# Editing a minibinder against a twin-arginine translocation pathway signal protein

The target is a twin-arginine translocation pathway signal protein from Myxococcota.

Target sequence, possibly a single domain: MGGFGGSPSTGGAGGGGDPFATCHQRGPTEGCYITEDNILGPYYKPGAPFDGNIADDLPGDLMLIQGVVYGCDCETPLAGAIVDVWQADSEGAYDNAGFTLRGKIETDENGRYSFVTIKPGWYLNGATYRPAHIHYKVSHADGLALTTQLYFEGDPYIDGDPYVKESLIIPLANGNVGRQAGLVGTFDIVLG

Starting binder: GKEELIERKEEVLVSLQAHMEEHEFFESQVPLYFQIFQTDDPEELEELAEQFFDALEEYEASR

A model of the two together, with the target as the first chain:
């Protein structure tokens, strides 16, 4: 399940109007909700290039992440939202000097974003590893910015990690990433 | 209040990020950063923040 934590709406055609006029609550609640935030962490760098493929030729398991950014009505896709992501490489190391595995994606007219990456490795934080994660900062001109993290089902370090939130864990399925085999996940985002 | 805690945590983060390219120092402080951000206790936060700024001052003096 993507970034939503509930049942889809019963079919709501229609629509229109201000995506921020009538807001759902911040999650997790039953039904759709505003995406939970998560700690920024120490590795954020502003100024990443717009780039929908941050895997390049790096070692690791190729992964496609895709989703829709919605307004807080949970129904209206947001064009022009900026999805700013950063992550460790497959060995758990961040690029502090440059922008390897860092990038920005602007959502299209249907609120869609996608990027190709590699599955991040674990890094040691004190005595324990953090589970694999991708950091997100998501913004839109009309909504509140979100800082959060994306996690993946089955990671052995989820249960011991004080930062993981259940609503931020997505499944990964085997699939095609372009013409190559890889992992595919969906993470929808609801801005408040 | 919580805003004062948030401001102190941000001061630490900004200072730490200014040294991202000083890899050995930066990485040595990452565990302390996480301790700082986990606490909501103002006395603990100030103790941990002082540890960070003391380490930074010592690093600067040793260059």
């Amino acid at each position: 399940m993507g970034g939503f934590g509930g049942s889809p709406s019963t079919g709501g055609a229609g629509g229109g109007g201000d995506p921020f006029a009538t807001c759902h609550q911040r999650g997790p609640t039953e039904g759709c909700y505003i995406t939970e935030d998560n700690i920024l962490g120490p590795y954020y760098k502003p100024g990443a290039p717009f780039d929908g493929n941050i895997a390049d030729d790096l070692p690791g398991d190729l992964m496609l992440i895709q989703g829709v950014v919605y307004g807080c009505d949970c129904e209206t896709p947001l064009a022009g939202a900026i999805v700013d992501v950063w992550q460790a490489d497959s060995e758990g190391a961040y690029d502090n000097a440059g922008f390897t595995l860092r990038g920005k994606i602007e959502t299209d007219e249907n609120g869609r974003y996608s990027f190709v990456t590699i599955k991040p490795g674990w890094y040691l934080n004190g005595a324990t590893y953090r589970p694999a994660h991708i950091h997100y900062k998501v913004s839109h001109a009309d909504g509140l910015a979100l800082t959060t993290q994306l996690y993946f089902e089955g990671d052995p370090y989820i249960d011991g990690d004080p930062y993981v939130k259940e609503s931020l864990i997505i499944p990964l399925a085997n699939g095609n990433v372009g013409r190559q085999a890889g992992l595919v996940g969906t993470f929808d985002i609801v801005l408040g | 209040g919580k805003e004062e805690l948030i401001e102190r945590k941000e001061e630490v983060l900004v200072s730490l990020q200014a040294h991202m390219e000083e890899h050995e120092f930066f990485e040595s402080q990452v565990p302390l950063y996480f301790q700082i951000f986990q606490t909501d206790d103002p006395e603990e936060l100030e103790e941990l923040a002082e540890q960070f700024f003391d380490a930074l001052e010592e690093y600067e003096a040793s260059r």

Nothing here has been measured: every structure and every effect on binding is a model's prediction.

## The second helix

The first design makes the edit F34M. In the starting binder, which serves as the parent, Phe34 rests against the target's Ile39, Pro42, Asn125 and Tyr163. Predicted affinity decreases sharply. Methionine loses touch with Pro42 while reaching the others, so in this setting a flexible chain may be a poor substitute for a broad ring.

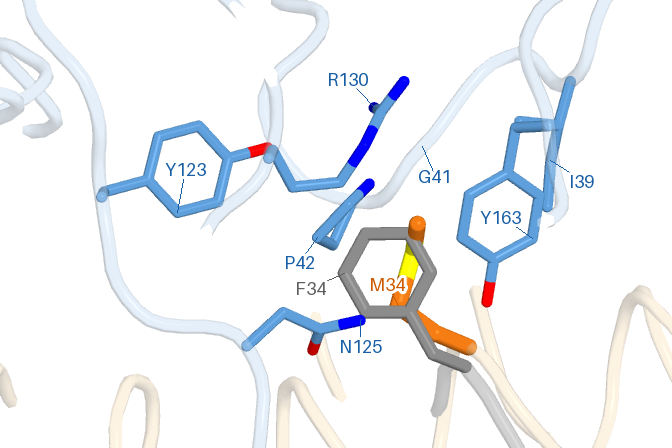
F34M near the target's Ile39, Pro42, Asn125 and Tyr163, with the old side chain gray, the new one orange and target residues blue. The close-ups each come from a single predicted structure, whose polar contacts are dashed; some don't hold up in repeat predictions, and the text doesn't count them.

Y33T and F34I come together, replacing the same phenylalanine and the binder's Tyr33, which lies over the target's Gly41 and Pro42. Predicted binding is much weaker, and the model cannot place the binder reliably. Both edits swap rings for β-branched residues, which cover less surface and suit helices less well, though either could be responsible.

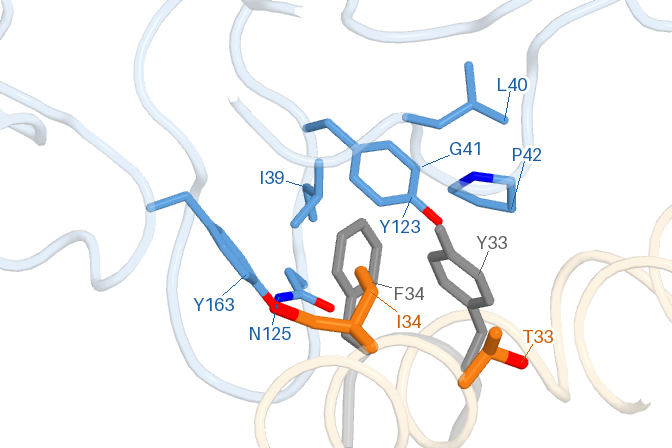
Y33T and F34I beside the target's Ile39, Gly41, Pro42 and Tyr163.

One turn along the helix, F37T replaces a ring that leans on the target's Ile39. Predicted affinity increases, and this design becomes the parent. Thr37 hydrogen-bonds to the target's Tyr163, while the binder's Gln17 and Met20 lose hydrogen bonds elsewhere. The site appears to accommodate a polar partner better than a bulky ring.

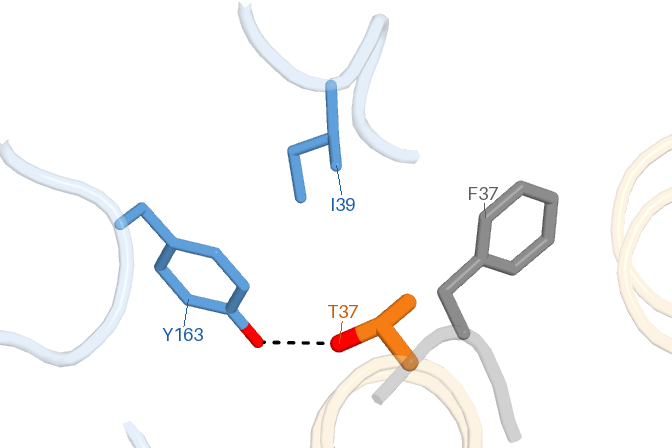
F37T with the target's Ile39 and Tyr163.

T37E exchanges that threonine, bonded to the target's Tyr163, for a longer, charged residue. The predicted effect is neutral, and the parent stays. Glu37 touches the target's Ile39, but hydrogen bonds to Tyr163 disappear from both this position and the backbone of the binder's Phe34. The gain and losses may roughly cancel.

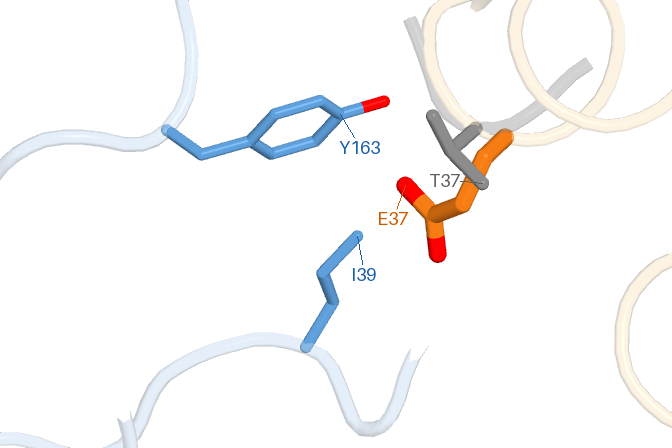
T37E with the target's Ile39 and Tyr163.

## The first helix and the loop, with their partners on the second helix

Q17N shortens a first-helix glutamine that, in this parent, only grazes the target from Leu40 to Tyr44. The design is far less likely to bind, by the model. Asn17 actually forms a hydrogen bond to the backbone of the target's Pro42, so the contacts do not explain the drop. Asparagine's poorer fit in helices could contribute.

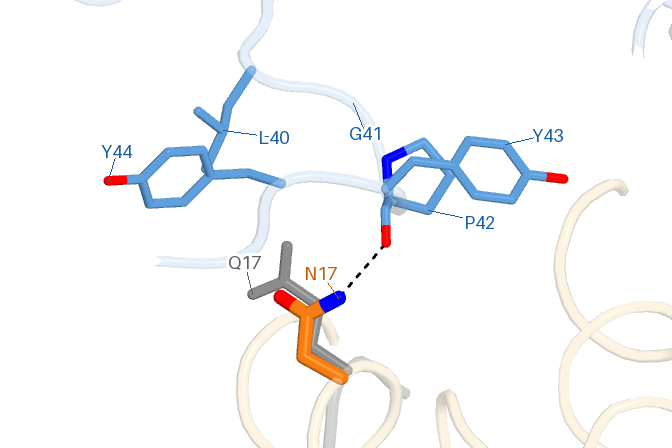
Q17N alongside the target's Leu40 through Tyr44.

The next design combines H19E and F34M. The binder's His19 has no lasting contact with the target, whereas Phe34 now meets the target's Pro42, Tyr123, Asn125 and Tyr163, with a backbone hydrogen bond to Tyr163. Predicted affinity decreases steeply, and no dependable binding arrangement emerges. Losing the ring is a plausible cause, but the new charge may matter too.

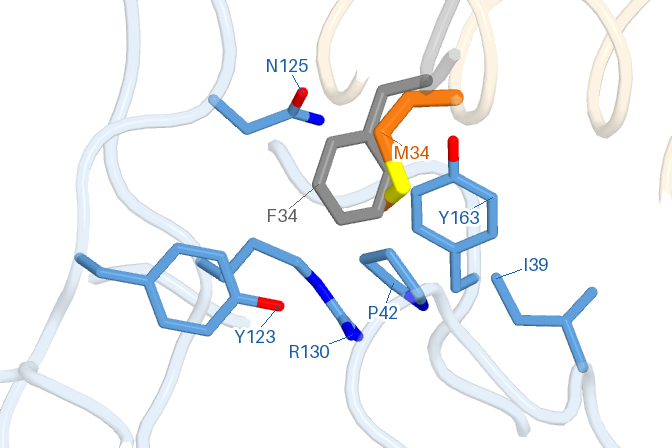
F34M among the target's Pro42, Tyr123, Asn125 and Tyr163.

L13F enlarges a first-helix leucine that sits against the target's Pro42. The predicted effect is negative. Phe13 contacts the target's Leu40 instead, and the binder's Gln17 and Met20 gain hydrogen bonds. Those bonds do not rescue the design, which suggests that leucine's fit against the proline is worth more.

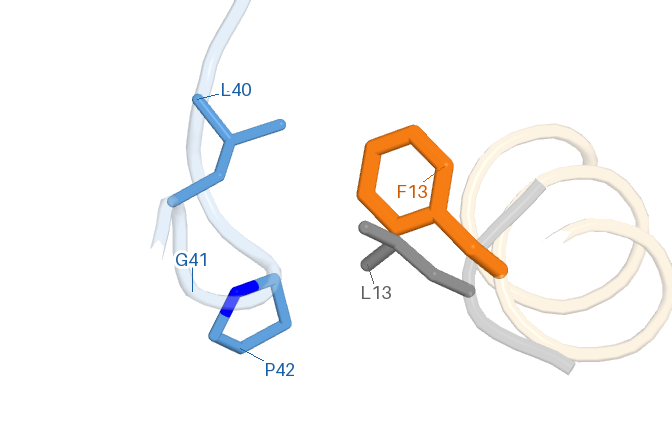
L13F next to the target's Leu40, Gly41 and Pro42.

In the binder's loop, M20Q alters a methionine nestled among the target's Tyr43, Lys45 and Asn96. Predicted binding is weaker. Gln20 keeps those neighbors and hydrogen-bonds to the backbone of the target's Tyr44. The binder's Glu21 gains a salt bridge to the target's Lys45, while its Glu27 stops packing against Tyr43. This niche probably prefers a nonpolar chain, since an amide is costly to pull out of water.

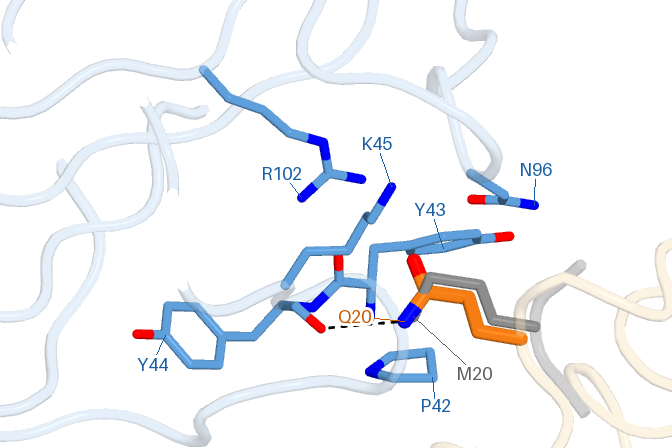
M20Q near the target's Tyr43, Tyr44, Lys45 and Asn96.

Q17N is now paired with A18E. The binder's Gln17 skims the target's Leu40 to Tyr44, and Ala18 makes no regular contact. Predicted affinity decreases greatly. Asn17 again bonds to the backbone of the target's Pro42, and Glu18 finds no partner. The binder's Glu21 trades the target's Ala97 for a salt bridge to Lys45, and its Tyr33 bonds to the target's Gly41 backbone. Q17N is the likelier cause, having fared similarly alone.

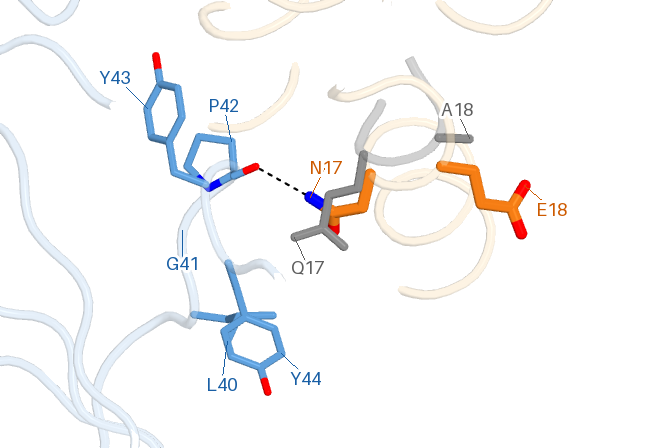
Q17N and A18E with the target's Leu40 through Tyr44.

V30A and T37E both change the second helix, where Val30 covers the target's Pro42 and Thr37 bonds to its Tyr163. By the model, the design is much less likely to bind, and its placement is uncertain. T37E alone was neutral on this parent, so suspicion falls on alanine, which is probably too small to cover the proline.

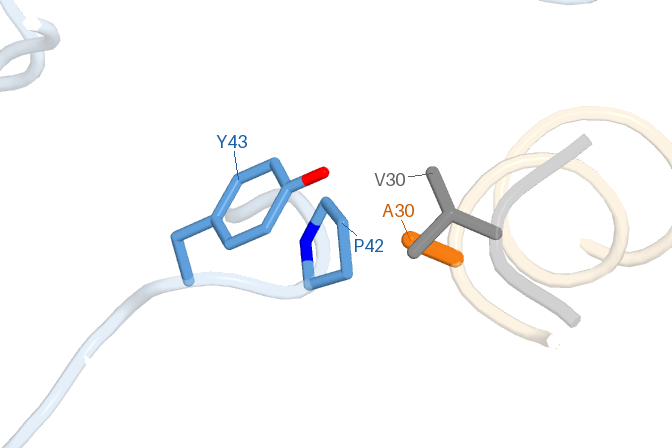
V30A facing the target's Pro42 and Tyr43.

Another design joins Q17N, at the glutamine that brushes the target's Leu40 to Tyr44, with Q38G. The binder's Gln38 lies against the target's Pro162 and Tyr163 and hydrogen-bonds to the tyrosine. The predicted effect is strongly negative, with no trustworthy complex to inspect. Glycine removes a side chain and can loosen a helix, but Q17N could account for the loss by itself.

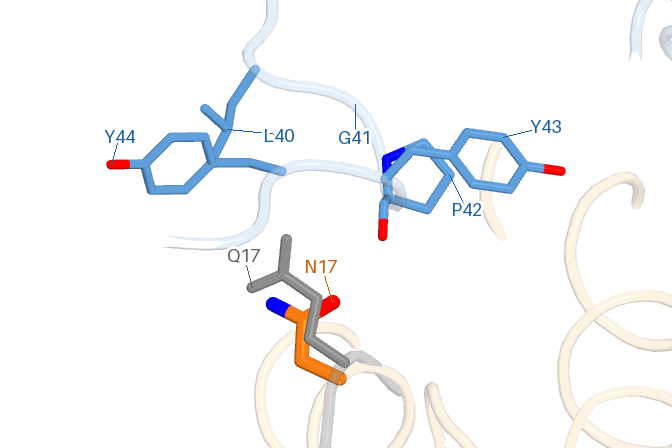
Q17N beside the target's Leu40 through Tyr44.

## The loop and the face of the second helix

E22D and F34M arrive together. The binder's Glu22 is a loop residue with no consistent target contact, and Phe34 touches the target's Pro42, Tyr123, Asn125 and Tyr163. Predicted binding is stronger, and both edits pass into the new parent.

Asp22 also stays clear of the target. Met34 gives up Tyr123 but keeps the other neighbors and the backbone bond to Tyr163. The contacts offer no explanation for the gain, especially given how F34M fared earlier. Aspartate might help shape the loop, but neither edit is tested alone on this background.

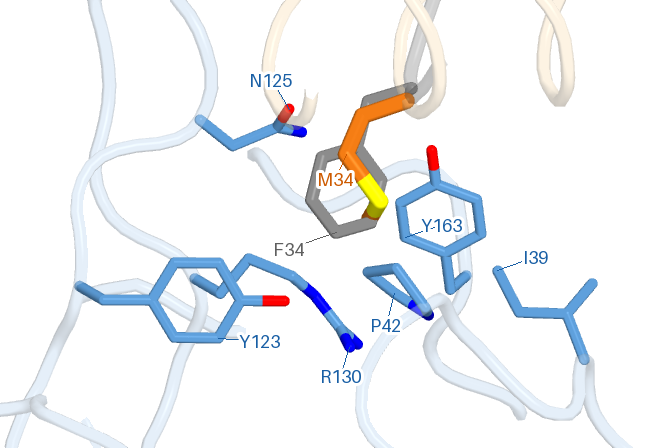
F34M surrounded by the target's Pro42, Tyr123, Asn125 and Tyr163.

V30I and Y33E change the binder's Val30, which now touches the target's Pro42 and Tyr43, and Tyr33, which covers its Gly41 and Pro42. Predicted affinity decreases substantially, and the model settles on no clear placement. Putting a charge where a ring covered the proline seems the harsher change, although isoleucine could also crowd the site.

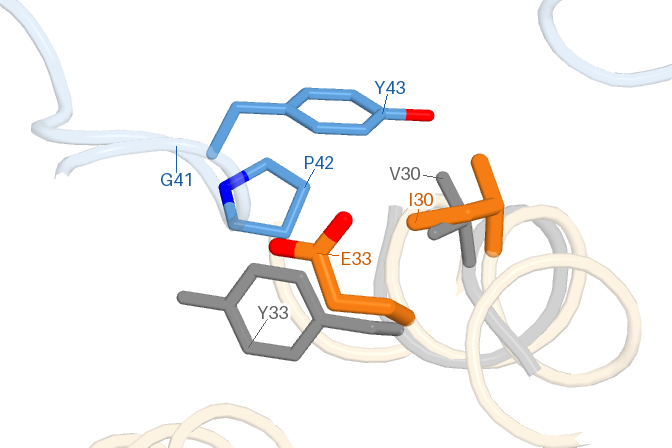
V30I and Y33E, overlaid on the parent's pose, with the target's Gly41, Pro42 and Tyr43.

The next design carries M20A and M34F. The binder's Met20 contacts the target's Tyr43, Lys45 and Asn96, while Met34 contacts its Pro42, Asn125 and Tyr163. The predicted effect is negative. Phe34 regains Tyr123, but Ala20 reaches only Asn96, to which its backbone hydrogen-bonds. The binder's Phe26 and Glu27 both lose that asparagine. Emptying the methionine's niche is a plausible cost, though the edits cannot be separated.

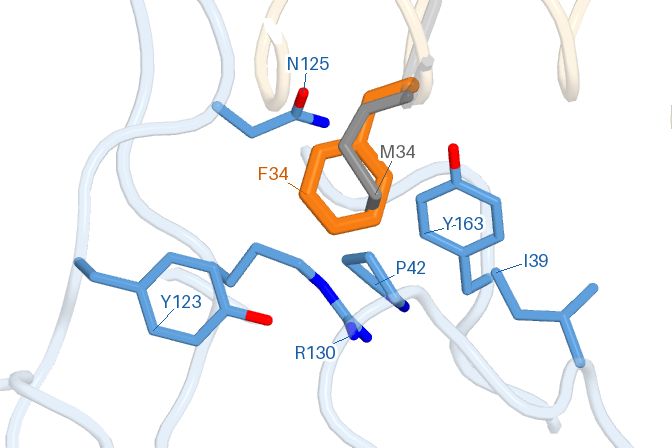
M34F near the target's Pro42, Tyr123, Asn125 and Tyr163.

E21W and Y33W introduce tryptophans in place of the binder's Glu21, in faint contact with the target's Asn96 and Ala97, and Tyr33, on its Gly41 and Pro42. Predicted binding is far weaker, and the binder's position becomes doubtful. The large indole may be too bulky for either site.

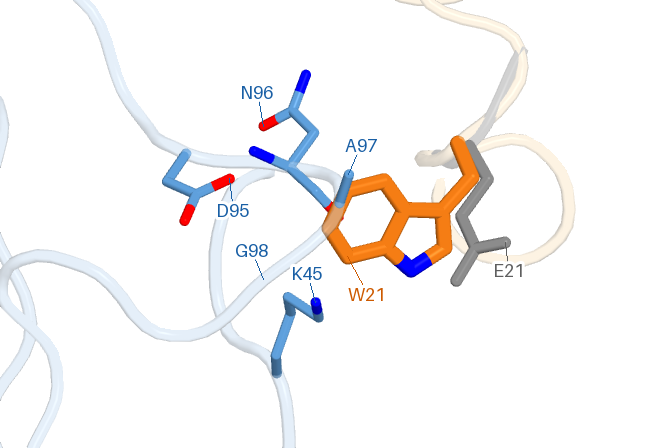
E21W, overlaid on the parent's pose, near the target's Lys45, Asn96 and Ala97.

## Positions along both helices

A18E, on its own, adds a charge at a first-helix position with no persistent target contact. Predicted affinity is essentially unchanged, and the parent is kept. Glu18 does not engage the target either, which supports the idea that Q17N drove the loss when the two were paired.

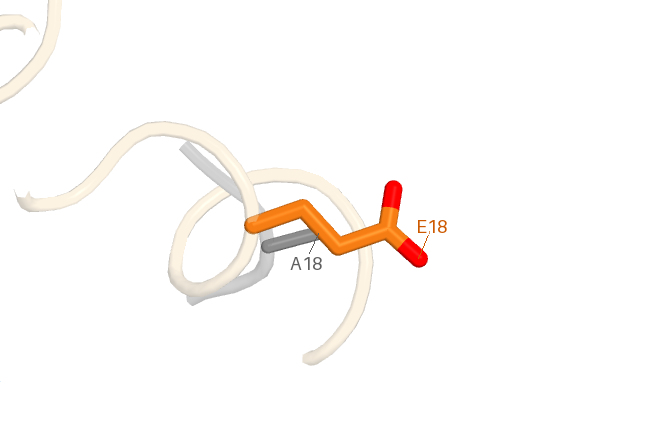
A18E, with no target residue close enough to be drawn.

V30N puts an amide of similar size in place of the valine that meets the target's Pro42 and Tyr43. The design is far less likely to bind, by the model. Asn30 still touches Pro42 and hydrogen-bonds to Tyr43. The target's Asn96 gains a bond from the binder's Met20 backbone but loses Phe26 and Glu27, and the binder's Met34 picks up the target's Ile39. A polar group is probably a poor cover for these two rings, even with a hydrogen bond.

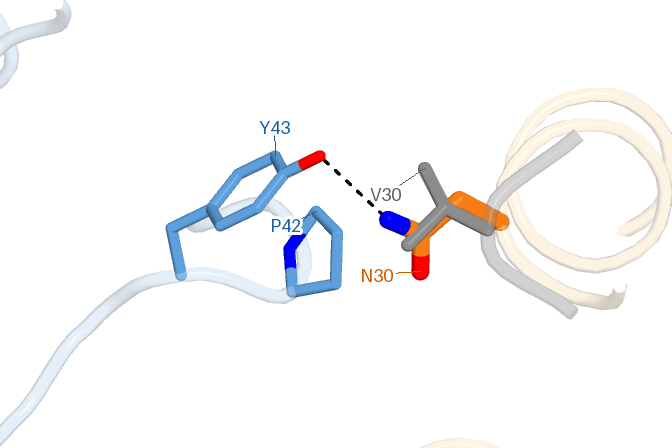
V30N against the target's Pro42 and Tyr43.

T37E returns, now on the parent carrying Asp22 and Met34, where Thr37 touches the target's Ile39 and bonds to its Tyr163. Predicted affinity increases, and the edit is kept. Glu37 lies along the target's Ile39 and Leu40 and hydrogen-bonds to the backbone of Leu40 and Gly41, whose NH groups are natural partners for a carboxylate.

Elsewhere, the binder's Gln17 bonds to the target's Tyr44 backbone, Met20 bonds to Asn96, and Pro31 meets Gly126. The binder's Phe26 and Glu27 lose Asn96, and Met34 loses its bond to Tyr163. Glutamate made no such backbone bonds when it was neutral earlier, so its value seems to depend on how the rest of the binder sits.

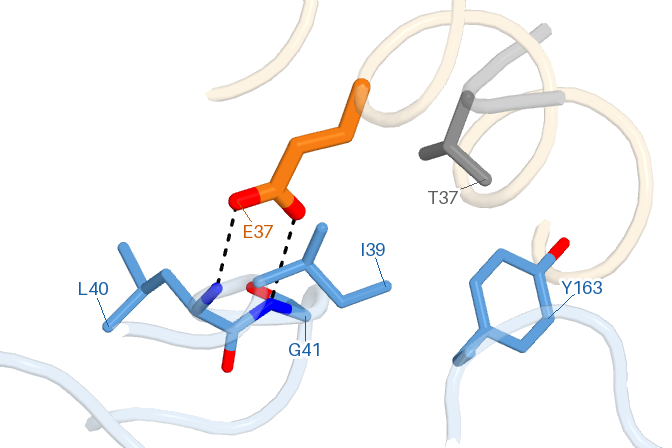
T37E with the target's Ile39, Leu40, Gly41 and Tyr163.

## The whole interface

This last design is the best overall. It differs from the start by E22D, F34M and F37E, its predicted binding is much stronger, and the model is confident in its interface.

Final binder: GKEELIERKEEVLVSLQAHMEDHEFFESQVPLYMQIEQTDDPEELEELAEQFFDALEEYEASR

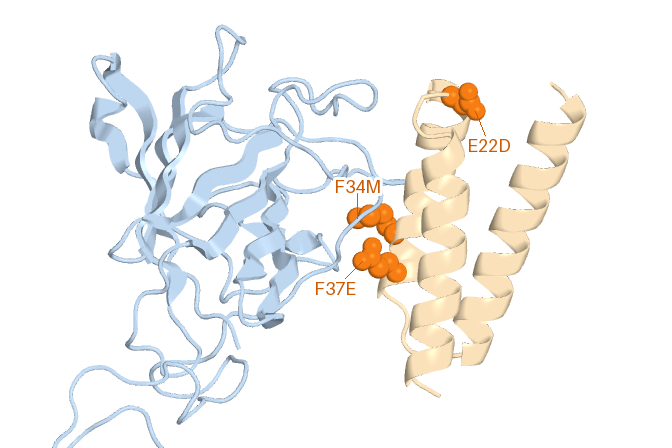
The final complex, with the target pale blue, the binder pale orange and side chains that differ from the start as orange spheres.

The predictions favor a binder that wraps the target's loop from Ile39 to Lys45, with nonpolar cover over Pro42 and Tyr43. That cover comes from the binder's Leu13, Phe26, Val30 and Tyr33, while the long, nonpolar Met20 fills the niche by the target's Tyr43, Lys45 and Asn96.

Around this core, the model favors polar side chains long enough to reach the target's backbone: Gln17 for Pro42 and Tyr44, and Glu37 for Leu40 and Gly41. The binder's Glu27 bonds to the target's Tyr43, and Met34 and Gln38 rest on its Tyr163. Position 34 seems to need a large hydrophobic residue, with methionine succeeding only alongside Asp22 and a polar residue at 37.

The predictions argue against asparagine at binder positions 17 and 30, phenylalanine at 13 and glutamine at 20. Shrinking Val30 or Met20 and replacing Tyr33 also look risky, though those edits appear only in pairs. For this target, an added hydrogen bond is not expected to make up for poorer nonpolar packing.